The surface that this antibody Fv covered on the sulfurtransferase TusA, from Pseudomonadota, was a largely helical face that mixed charged and hydrophobic side chains. All structures and binding effects here were predicted rather than measured, and they may be mistaken.

Target sequence: MSTTTPGDGADFWDAGGMGCGELILKLRKHLKRMPGQVMRVVAHDAGAIHDIPAFCRMTRNELERYEPETHTFWIRSRLDW

Starting Fv: VH: QVQLQESGPGLVAPSQSLSITCTVSGFSLSSAIINWVRQPPGKGLEWLGMIFFDDETFYNSALKSRLSISKDNSKSQVFLKMNSLHTDDTARYYCARNLFLRMAYWGQGTTLTVSS VL: DIVLTQSPASLSASVGETVTITCRASGNIYRDLAWYQQKQGKSPQLLVYYASSLVDGVPSRFSGSGSGTQYSLKINSLQPDDFGSYYCQHNYRGTVTFGGGTKLEIK

In silico complex, binder last:
């Protein structure tokens, strides 16, 4: 499956322009439901390029890939929630 | 508008337990991260632990065996418990709310003295 | 775990001088660094986040900089209101770490 192809399963979330406070809250909620799995997140908020990597480092989730042209982040949820 | 206020016993004997309450207003604990930080007299800041909005807790590894953080969202209260107190636990204790990675709002702190 | 080492531990300076306080991390912290000011008898106040972003209302004579493992807080044209202690702070893997602090005294 191409990482640039829209996938609408449980492992994809289009956050749109959602602001950083709500983005981080909902990102954590999504990841908690999918331990060990990779979530593909589209986030257009200007702060996301700093906040999502920082969130991953803080919360022990792994940012596996970032694609700036599509505002897309691939995040592996940690196993030990 | 955002406010945090710590309350505790003030003076406690060694070997006893500490319970400090952080009462908050102007925001919901169900969407907040709350930290506990202490500062011994004349010394720097020492992080004790934090509680996430979904109740996951994290602790300073050096103190983890003696610490417990919990909260009651309906009462807008966060609780710090510390067991087996030593005189070295004498400090001002703060609760602080994160805006993500930074502690943007602090309480005034409450002083704990551990003495015979 | 990440260790933050601040220097100097204390510093005396005159009004109008420029001072620089440093914070060195034991590993890359990706600019996830905050600076706090604590005036005597008061709670800490956040000044800077993401290494260089000033909190609204903080005077522009404060500036943060750095990347990787080395970070600085610079205060231009030091004012009497700037004295106190300064702390850097980082979050990593569920641990919050403060630097040891820098006490800034006005001559």
């Amino acid at each position: 499956m191409s990482t640039t192809t829209p996938g609408d399963g449980a492992d994809f979330w289009d956050a749109g322009g959602m602001g950083c406070g709500e983005l981080i809250l909902k990102l954590r909620k999504h990841l908690k439901r999918m331990p060990g799995q990779v979530m593909r997140v589209v986030a257009h908020d200007a702060g996301a390029i700093h906040d999502i990597p920082a969130f991953c480092r803080m919360t022990r989730n792994e940012l596996e890939r970032y694609e700036p042209e599509t505002h897309t982040f691939w995040i592996r949820s940690r196993l030990d929630w | 508008q955002v406010q945090l206020q710590e309350s505790g016993p003030g003076l406690v004997a060694p070997s006893q337990s500490l319970s400090i309450t952080c009462t908050v207003s102007g925001f919901s604990l169900s969407s907040a991260i709350i930290n506990w930080v202490r500062q011994p007299p004349g010394k720097g800041l020492e992080w004790l632990g934090m509680i996430f909005f979904d109740d996951e807790t994290f602790y300073n590894s050096a103190l983890k065996s003696r610490l417990s953080i919990s909260k009651d969202n309906s009462k807008s209260q966060v609780f710090l418990k510390m067991n087996s107190l030593h005189t070295d636990d004498t400090a001002r204790y703060y609760c602080a709310r994160n805006l993500f990675l930074r502690m943007a709002y602090w309480g005034q702190g409450t002083t704990l003295t551990v003495s015979s | 775990d990440i260790v933050l080492t601040q220097s100097p531990a204390s510093l005396s300076a005159s009004v109008g001088e420029t001072v620089t306080i440093t914070c060195r991390a034991s590993g890359n912290i990706y600019r996830d660094l905050a600076w706090y000011q604590q005036k005597q008898g008061k709670s800490p106040q956040l000044l800077v986040y993401y290494a260089s972003s000033l909190v609204d209302g903080v005077p522009s004579r404060f500036s943060g900089s750095g990347s990787g493992t080395q970070y600085s807080l610079k205060i231009n044209s030091l004012q009497p209101d700037d004295f106190g202690s300064y702390y850097c702070q980082h979050n990593y893997r569920g641990t919050v770490t403060f630097g040891g602090g820098t006490k800034l005294e006005i001559k």

Numbering ran sequentially along each chain, without an antibody numbering scheme. At the start, the heavy-chain CDR-H2 lay over target L25, R28, K32, M58, T59 and R78, and CDR-H3 reached the helix carrying target D51, A54 and F55. The light-chain loops met target H50, D51, A54, R57, M58 and R60. A script chose the changes and applied them to the incumbent, the best design up to that point.

Introduced into the starting Fv, heavy-chain E56N and light-chain N91V produced a large predicted loss in binding. E56, in CDR-H2, had formed salt bridges with target R28 and R78, while N91, in CDR-L3, had only grazed target M58. The variant could not be placed reliably on the target. Removing an acid beside arginines was a plausible cause, though neither change was tried alone.

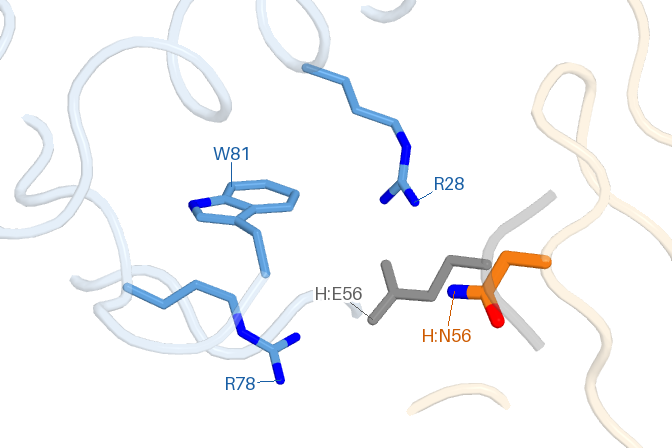
Heavy-chain E56N is shown with target R28, R78 and W81, with the old side chain in gray, the new one in orange and the target's residues in blue. Only one of the repeated predictions is pictured each time, with dashes for its possible hydrogen bonds; some don't hold up in repeat predictions, and the text doesn't count them.

With heavy-chain F52I and light-chain Y50R and R93Q, predicted binding weakened sharply. F52, in CDR-H2, had rested against target R28, M58 and T59. Y50, in CDR-L2, had touched target H50 and hydrogen-bonded to D51. R93, in CDR-L3, had lain along target R60 and made a backbone hydrogen bond with R57. No dependable pose emerged, so the damage could not be apportioned.

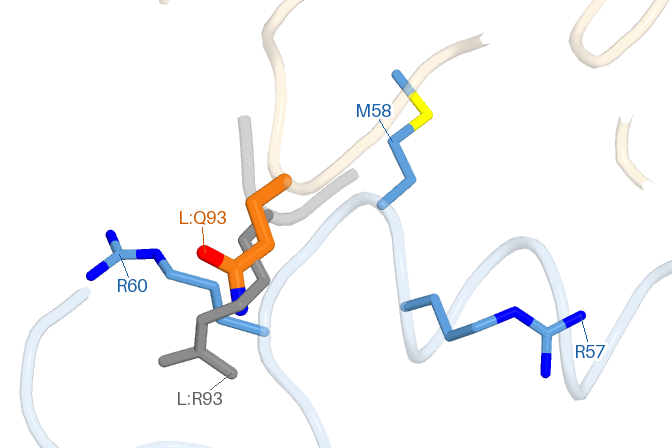
Light-chain R93Q is shown with target R57, M58 and R60.

The binder with heavy-chain F52A was a much weaker predicted hit than the incumbent. This change alone left the model without a clear binding mode. The phenylalanine ring had spanned target R28, M58 and T59, and alanine's methyl group was presumably too small to fill that space.

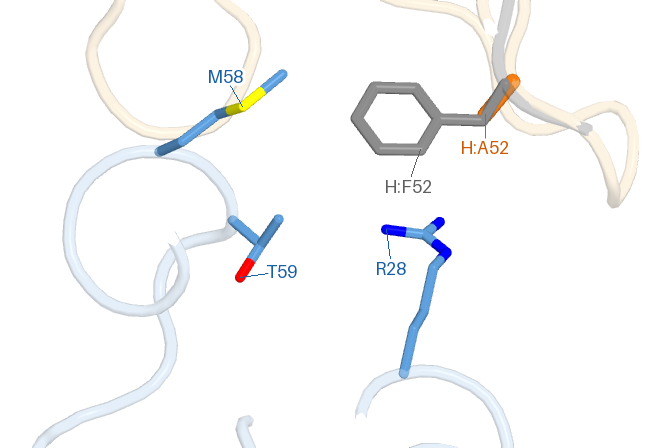
Heavy-chain F52A, laid onto the earlier design's pose, is shown with target R28, M58 and T59.

Modeling suggested that heavy-chain F52L, F53R and F100I greatly loosened binding relative to the incumbent. Besides the ring at 52, the design gave up F53, which had lain on target L25 and R28, and the CDR-H3 residue F100, which had covered target I24, D51, A54 and F55. Its placement was uncertain. Lost aromatic packing and a new positive charge near target R28 could both have contributed.

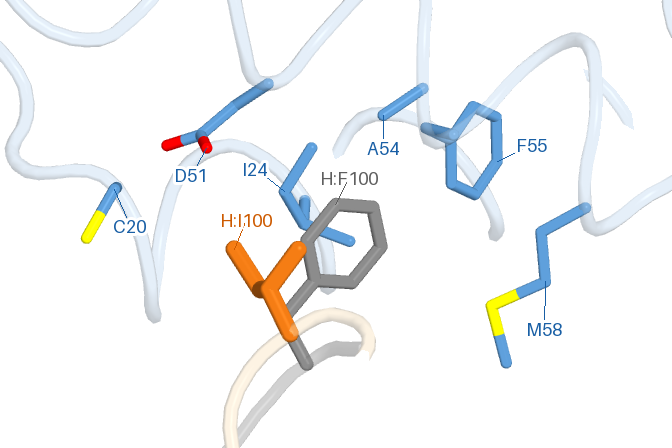
Heavy-chain F100I, laid onto the earlier design's pose, is shown with target C20, I24, D51, A54, F55 and M58.

The predicted outcome of heavy-chain E56D and F58W was a more stable complex. The shorter D56 kept the salt bridge to target R28 but no longer reached R78. Nearby in CDR-H2, F58 had made no lasting contact, whereas the larger tryptophan settled against target M58 and T59. That added packing may have outweighed the lost bridge. Both changes were carried forward in the new incumbent.

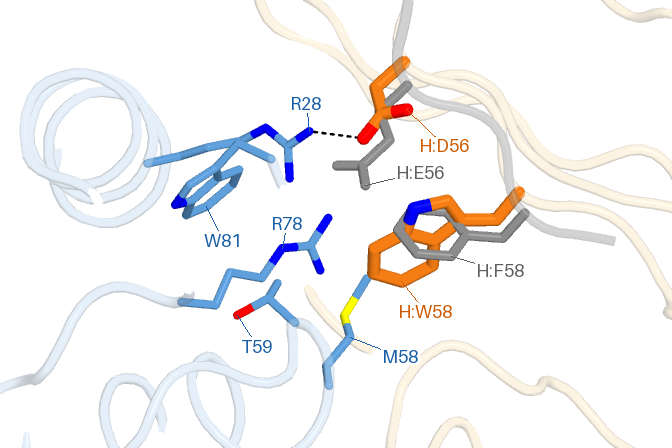
Heavy-chain E56D and F58W are shown with target R28, M58, T59, R78 and W81.

Introduced into that incumbent, heavy-chain F52L and light-chain Y50R and R93K caused a steep drop in predicted binding. F52 had been touching target R28 and M58, Y50 target H50, D51 and A54, and R93 target R57 and R60. Although lysine preserved the charge at 93, the model found no trustworthy arrangement, as when these positions had been changed together before.

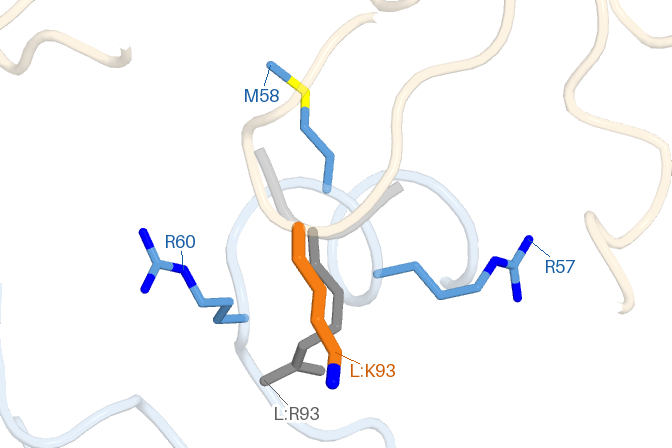
Light-chain R93K is shown with target R57, M58 and R60.

With heavy-chain S31K and F52L and light-chain Y50W, computed binding weakened. S31, in CDR-H1, had brushed target L25, and the lysine found no steady partner. L52 still met target R28 but lost M58. W50 kept the contact with target H50 and the hydrogen bond to D51, while its packing moved from A54 to D51. Leucine at 52 was thus compatible with a pose, though it seemed to cover less than the ring had.

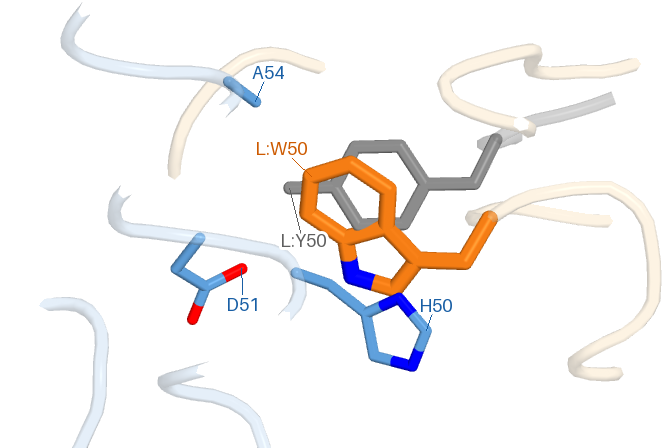
Light-chain Y50W is shown with target H50, D51 and A54.

The binder with light-chain D32Q and N91S was predicted to be a far weaker hit than the incumbent. D32, in CDR-L1, had formed a salt bridge with target R57, and the neutral glutamine merely leaned on A54. S91 sat closer against target M58 than the asparagine had. The broken charge pair was the likelier cause, although the changes were not separated.

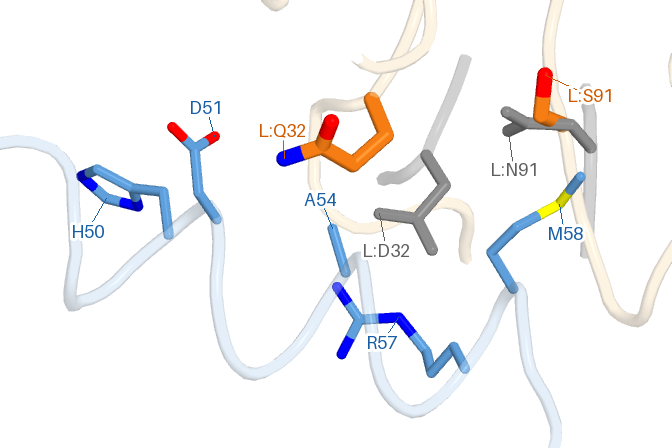
Light-chain D32Q and N91S are shown with target H50, D51, A54, R57 and M58.

The modeled complex suggested that heavy-chain I33S and light-chain Y50R loosened binding. Position 33, in CDR-H1, had no stable contact before or after. R50 gained a salt bridge with target D51 and a hydrogen bond to the G47 backbone, but gave up the tyrosine's packing on H50 and A54. Heavy-chain F53 picked up target K29, and F100 replaced heavy-chain M50 against target M58. The new polar contacts apparently did not repay what was lost.

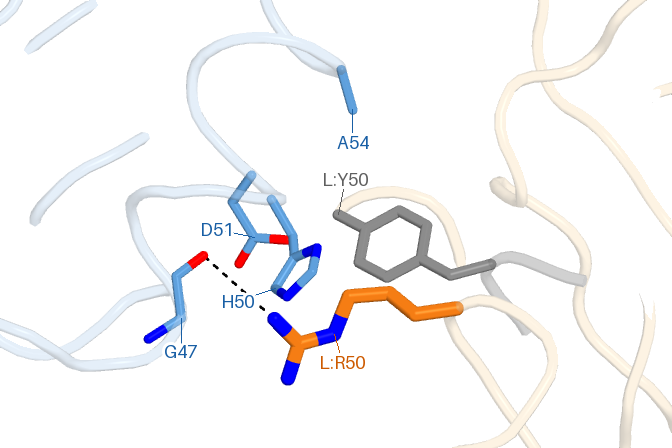
Light-chain Y50R is shown with target G47, H50, D51 and A54.

The computed outcome of light-chain G94I was a strongly destabilized complex. This CDR-L3 position kept its backbone hydrogen bond with target M58, and the isoleucine now pressed on R60. Its neighbor, light-chain R93, lost both its packing and its hydrogen bond to that arginine. A branched side chain probably crowded the loop or strained a shape that glycine allowed.

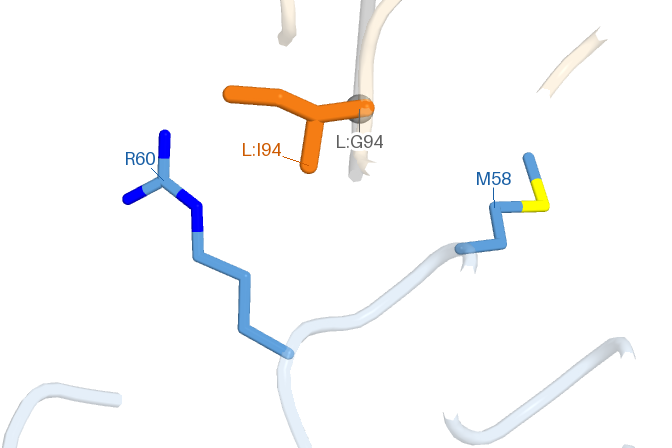
Light-chain G94I is shown with target M58 and R60.

Introduced into the incumbent, heavy-chain F53E and light-chain N91D and R93P produced a predicted gain in binding. E53 traded packing on target L25 and R28 for a salt bridge with R28. Heavy-chain I33 now touched L25, and heavy-chain D56 reached target K32. D91 rested against target M58. P93 lay on target M58 and R60, removing a positive charge from beside R60 but losing the hydrogen bonds to R57 and R60. Heavy-chain F52 and L101 and light-chain G94 also lost their contacts with target M58. Better charge matching may have driven the gain, and all three changes entered the incumbent.

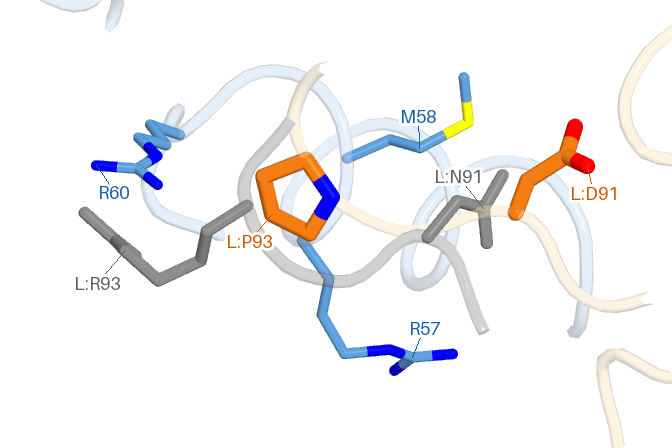
Light-chain R93P and N91D are shown with target R57, M58 and R60.

With heavy-chain S31P and I33P and light-chain Y30R, predicted binding fell markedly. P31 lost the serine's faint touch on target L25, while P33 still met that leucine. R30, in CDR-L1, lay on target R57 as the tyrosine had. Heavy-chain R102 gained a salt bridge with target D51, and heavy-chain D56 lost its bridge to K32. These shifts hardly explained so large a loss. Prolines may have distorted CDR-H1, or R30 may have been repelled by R57.

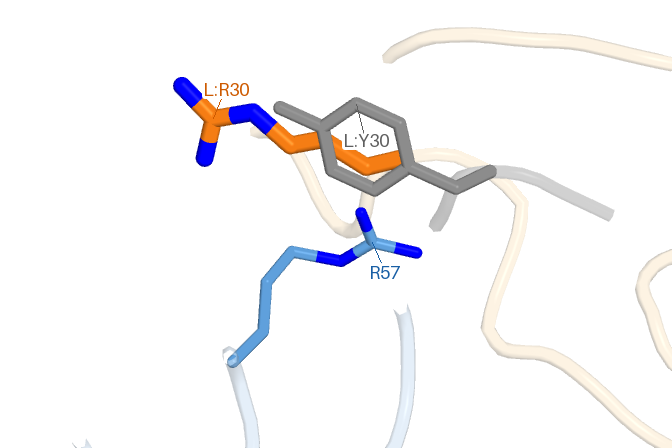
Light-chain Y30R is shown with target R57.

The binder with light-chain P93R was a stronger predicted hit than the incumbent. The restored arginine gave up proline's packing on target M58, stayed against R60 and regained the backbone hydrogen bond with R57. Light-chain D32 and Y50 also closed on target A54, and light-chain Y92 on R57. Since this came despite the like charge of R60, the backbone bond, for which proline lacks an amide hydrogen, and the closer fit probably mattered more. The reversion was kept, and it suggested that the earlier gain had come from heavy-chain F53E, light-chain N91D or both.

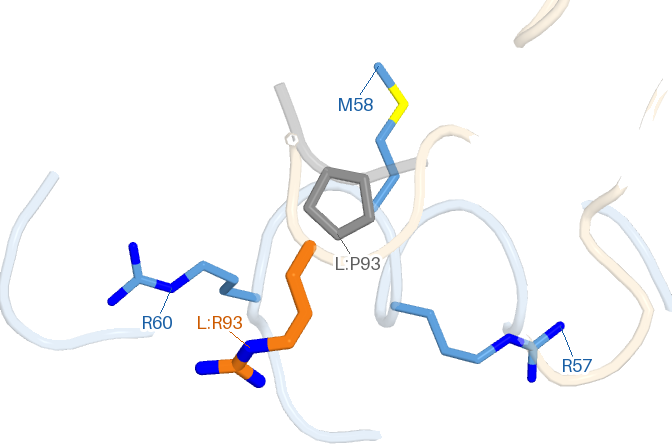
Light-chain P93R is shown with target R57, M58 and R60.

Modeling indicated that light-chain Y50K and D91V loosened binding compared with the incumbent. K50 touched target H50 and formed a salt bridge with D51, but lacked the ring's packing on D51 and A54. V91 met target M58 as the aspartate had. Light-chain D32 and R93 gained hydrogen bonds to target H50 and M58 respectively, while heavy-chain M50, E53 and L101 lost packing on target M58, L25 and A54. Again, a cation seemed a poor exchange for the tyrosine.

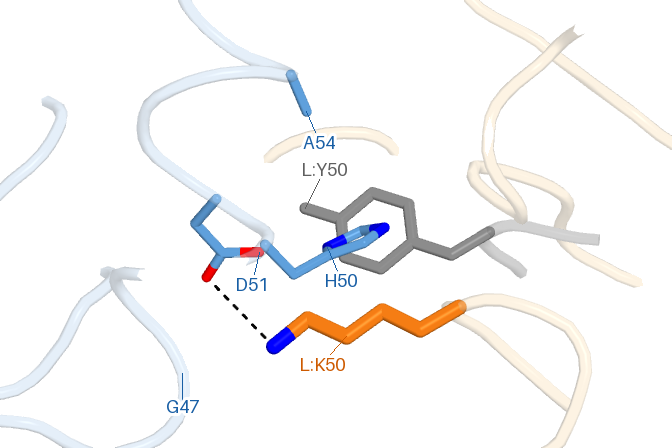
Light-chain Y50K is shown with target G47, H50, D51 and A54.

The expected outcome of light-chain Y30G and R93S was a less stable complex. Glycine gave up the tyrosine's contact with target R57, and light-chain D32 shifted its packing from target A54 to R57. S93 kept the backbone bond to R57, and both touched and hydrogen-bonded to target R60 without any charge repulsion. With position 93 still well engaged, the missing ring at 30 was the more likely cost.

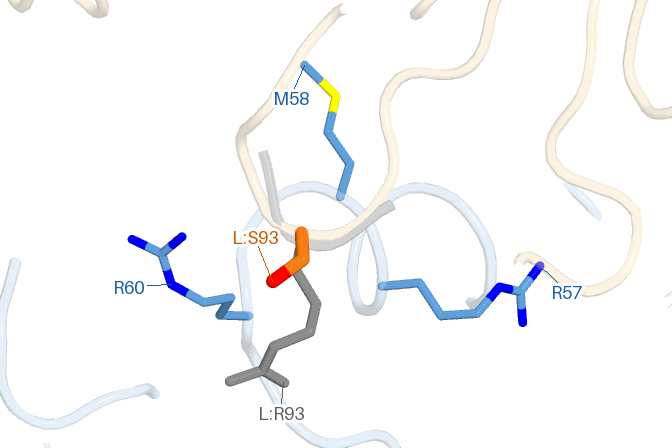
Light-chain R93S is shown with target R57, M58 and R60.

Introduced into the incumbent, light-chain Y92R produced a predicted loss in binding. This CDR-L3 tyrosine had lain against target R57, whereas the arginine only skimmed R57 and M58. Light-chain R93 gained a backbone bond with target M58, but light-chain Y50 slipped off A54. An aromatic ring evidently suited the target's arginine better than another positive side chain did.

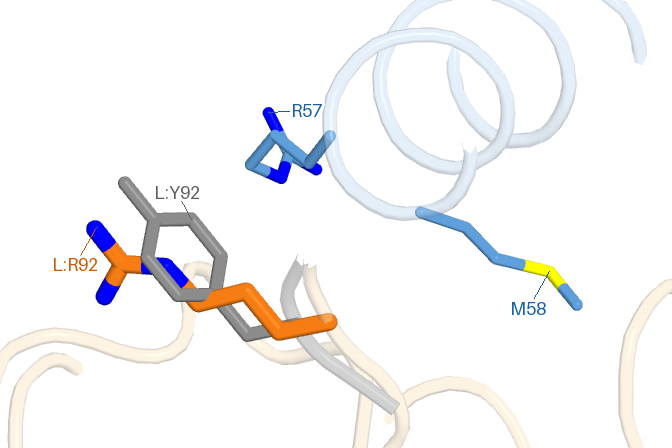
Light-chain Y92R is shown with target R57 and M58.

With heavy-chain E53F, F100R and A104S, modeled binding weakened. F53 lay on target L25 and R28 without the glutamate's salt bridge. F100 by then only grazed target C20, and R100 packed against C20 and D51 and formed a salt bridge with D51. Position 104, in CDR-H3, stayed clear of the target. Heavy-chain D54 gained packing on target R28, but heavy-chain D56 lost target K32 and light-chain D32 lost A54. Thinning the acidic cluster may have cost more than the new bridge returned.

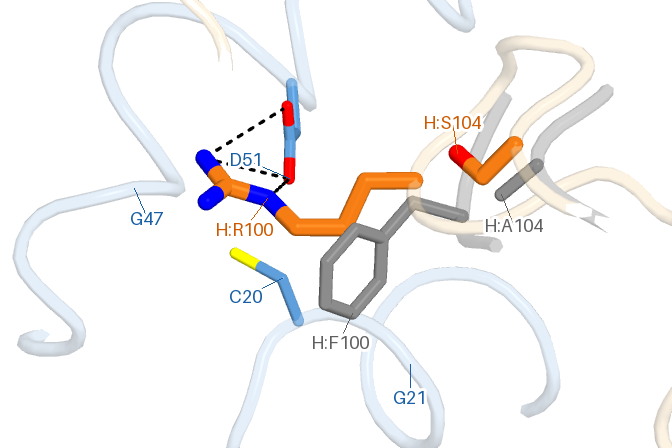
Heavy-chain F100R and A104S are shown with target C20, G21, G47 and D51.

The best design overall was the one obtained with light-chain P93R. It differed from the start by heavy-chain F53E, E56D and F58W and light-chain N91D, and was predicted to bind far better, with a confidently modeled interface.

Final Fv: VH: QVQLQESGPGLVAPSQSLSITCTVSGFSLSSAIINWVRQPPGKGLEWLGMIFEDDDTWYNSALKSRLSISKDNSKSQVFLKMNSLHTDDTARYYCARNLFLRMAYWGQGTTLTVSS VL: DIVLTQSPASLSASVGETVTITCRASGNIYRDLAWYQQKQGKSPQLLVYYASSLVDGVPSRFSGSGSGTQYSLKINSLQPDDFGSYYCQHDYRGTVTFGGGTKLEIK

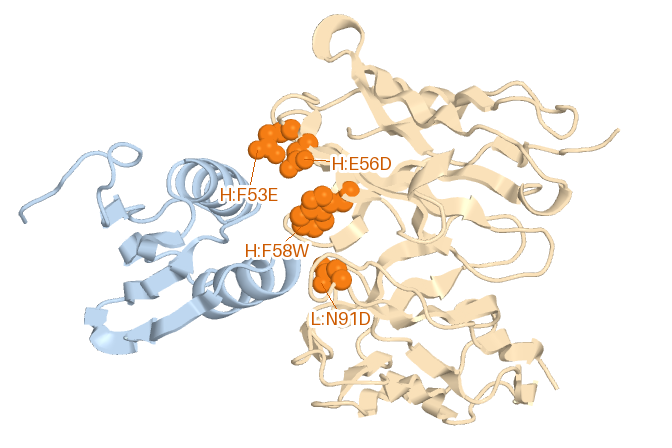
The whole final complex is shown with the target in pale blue, the binder in pale orange and the side chains that differ from the start as orange spheres.

The predictions favored acids facing the target's basic residues: heavy-chain E53, D54 and D56 at target R28 and K32, and light-chain D32 at target R57. They also favored broad hydrophobic cover, with heavy-chain F52 on target R28 and heavy-chain M50, W58 and L101 around target M58. Tyrosines suited light-chain 30 and 92, against target R57, and light-chain 50, against target H50, D51 and A54. CDR-L3 fared best with R93 and G94 making backbone hydrogen bonds to target R57 and M58.

The clearest things to avoid, each tested alone, were alanine at heavy-chain 52 and arginine at 92, proline at 93 or isoleucine at 94 in the light chain. Evidence from combined changes also argued against neutralizing the interface acids, and against replacing aromatic rings with cations to reach target D51, since no design that gained that salt bridge improved predicted binding.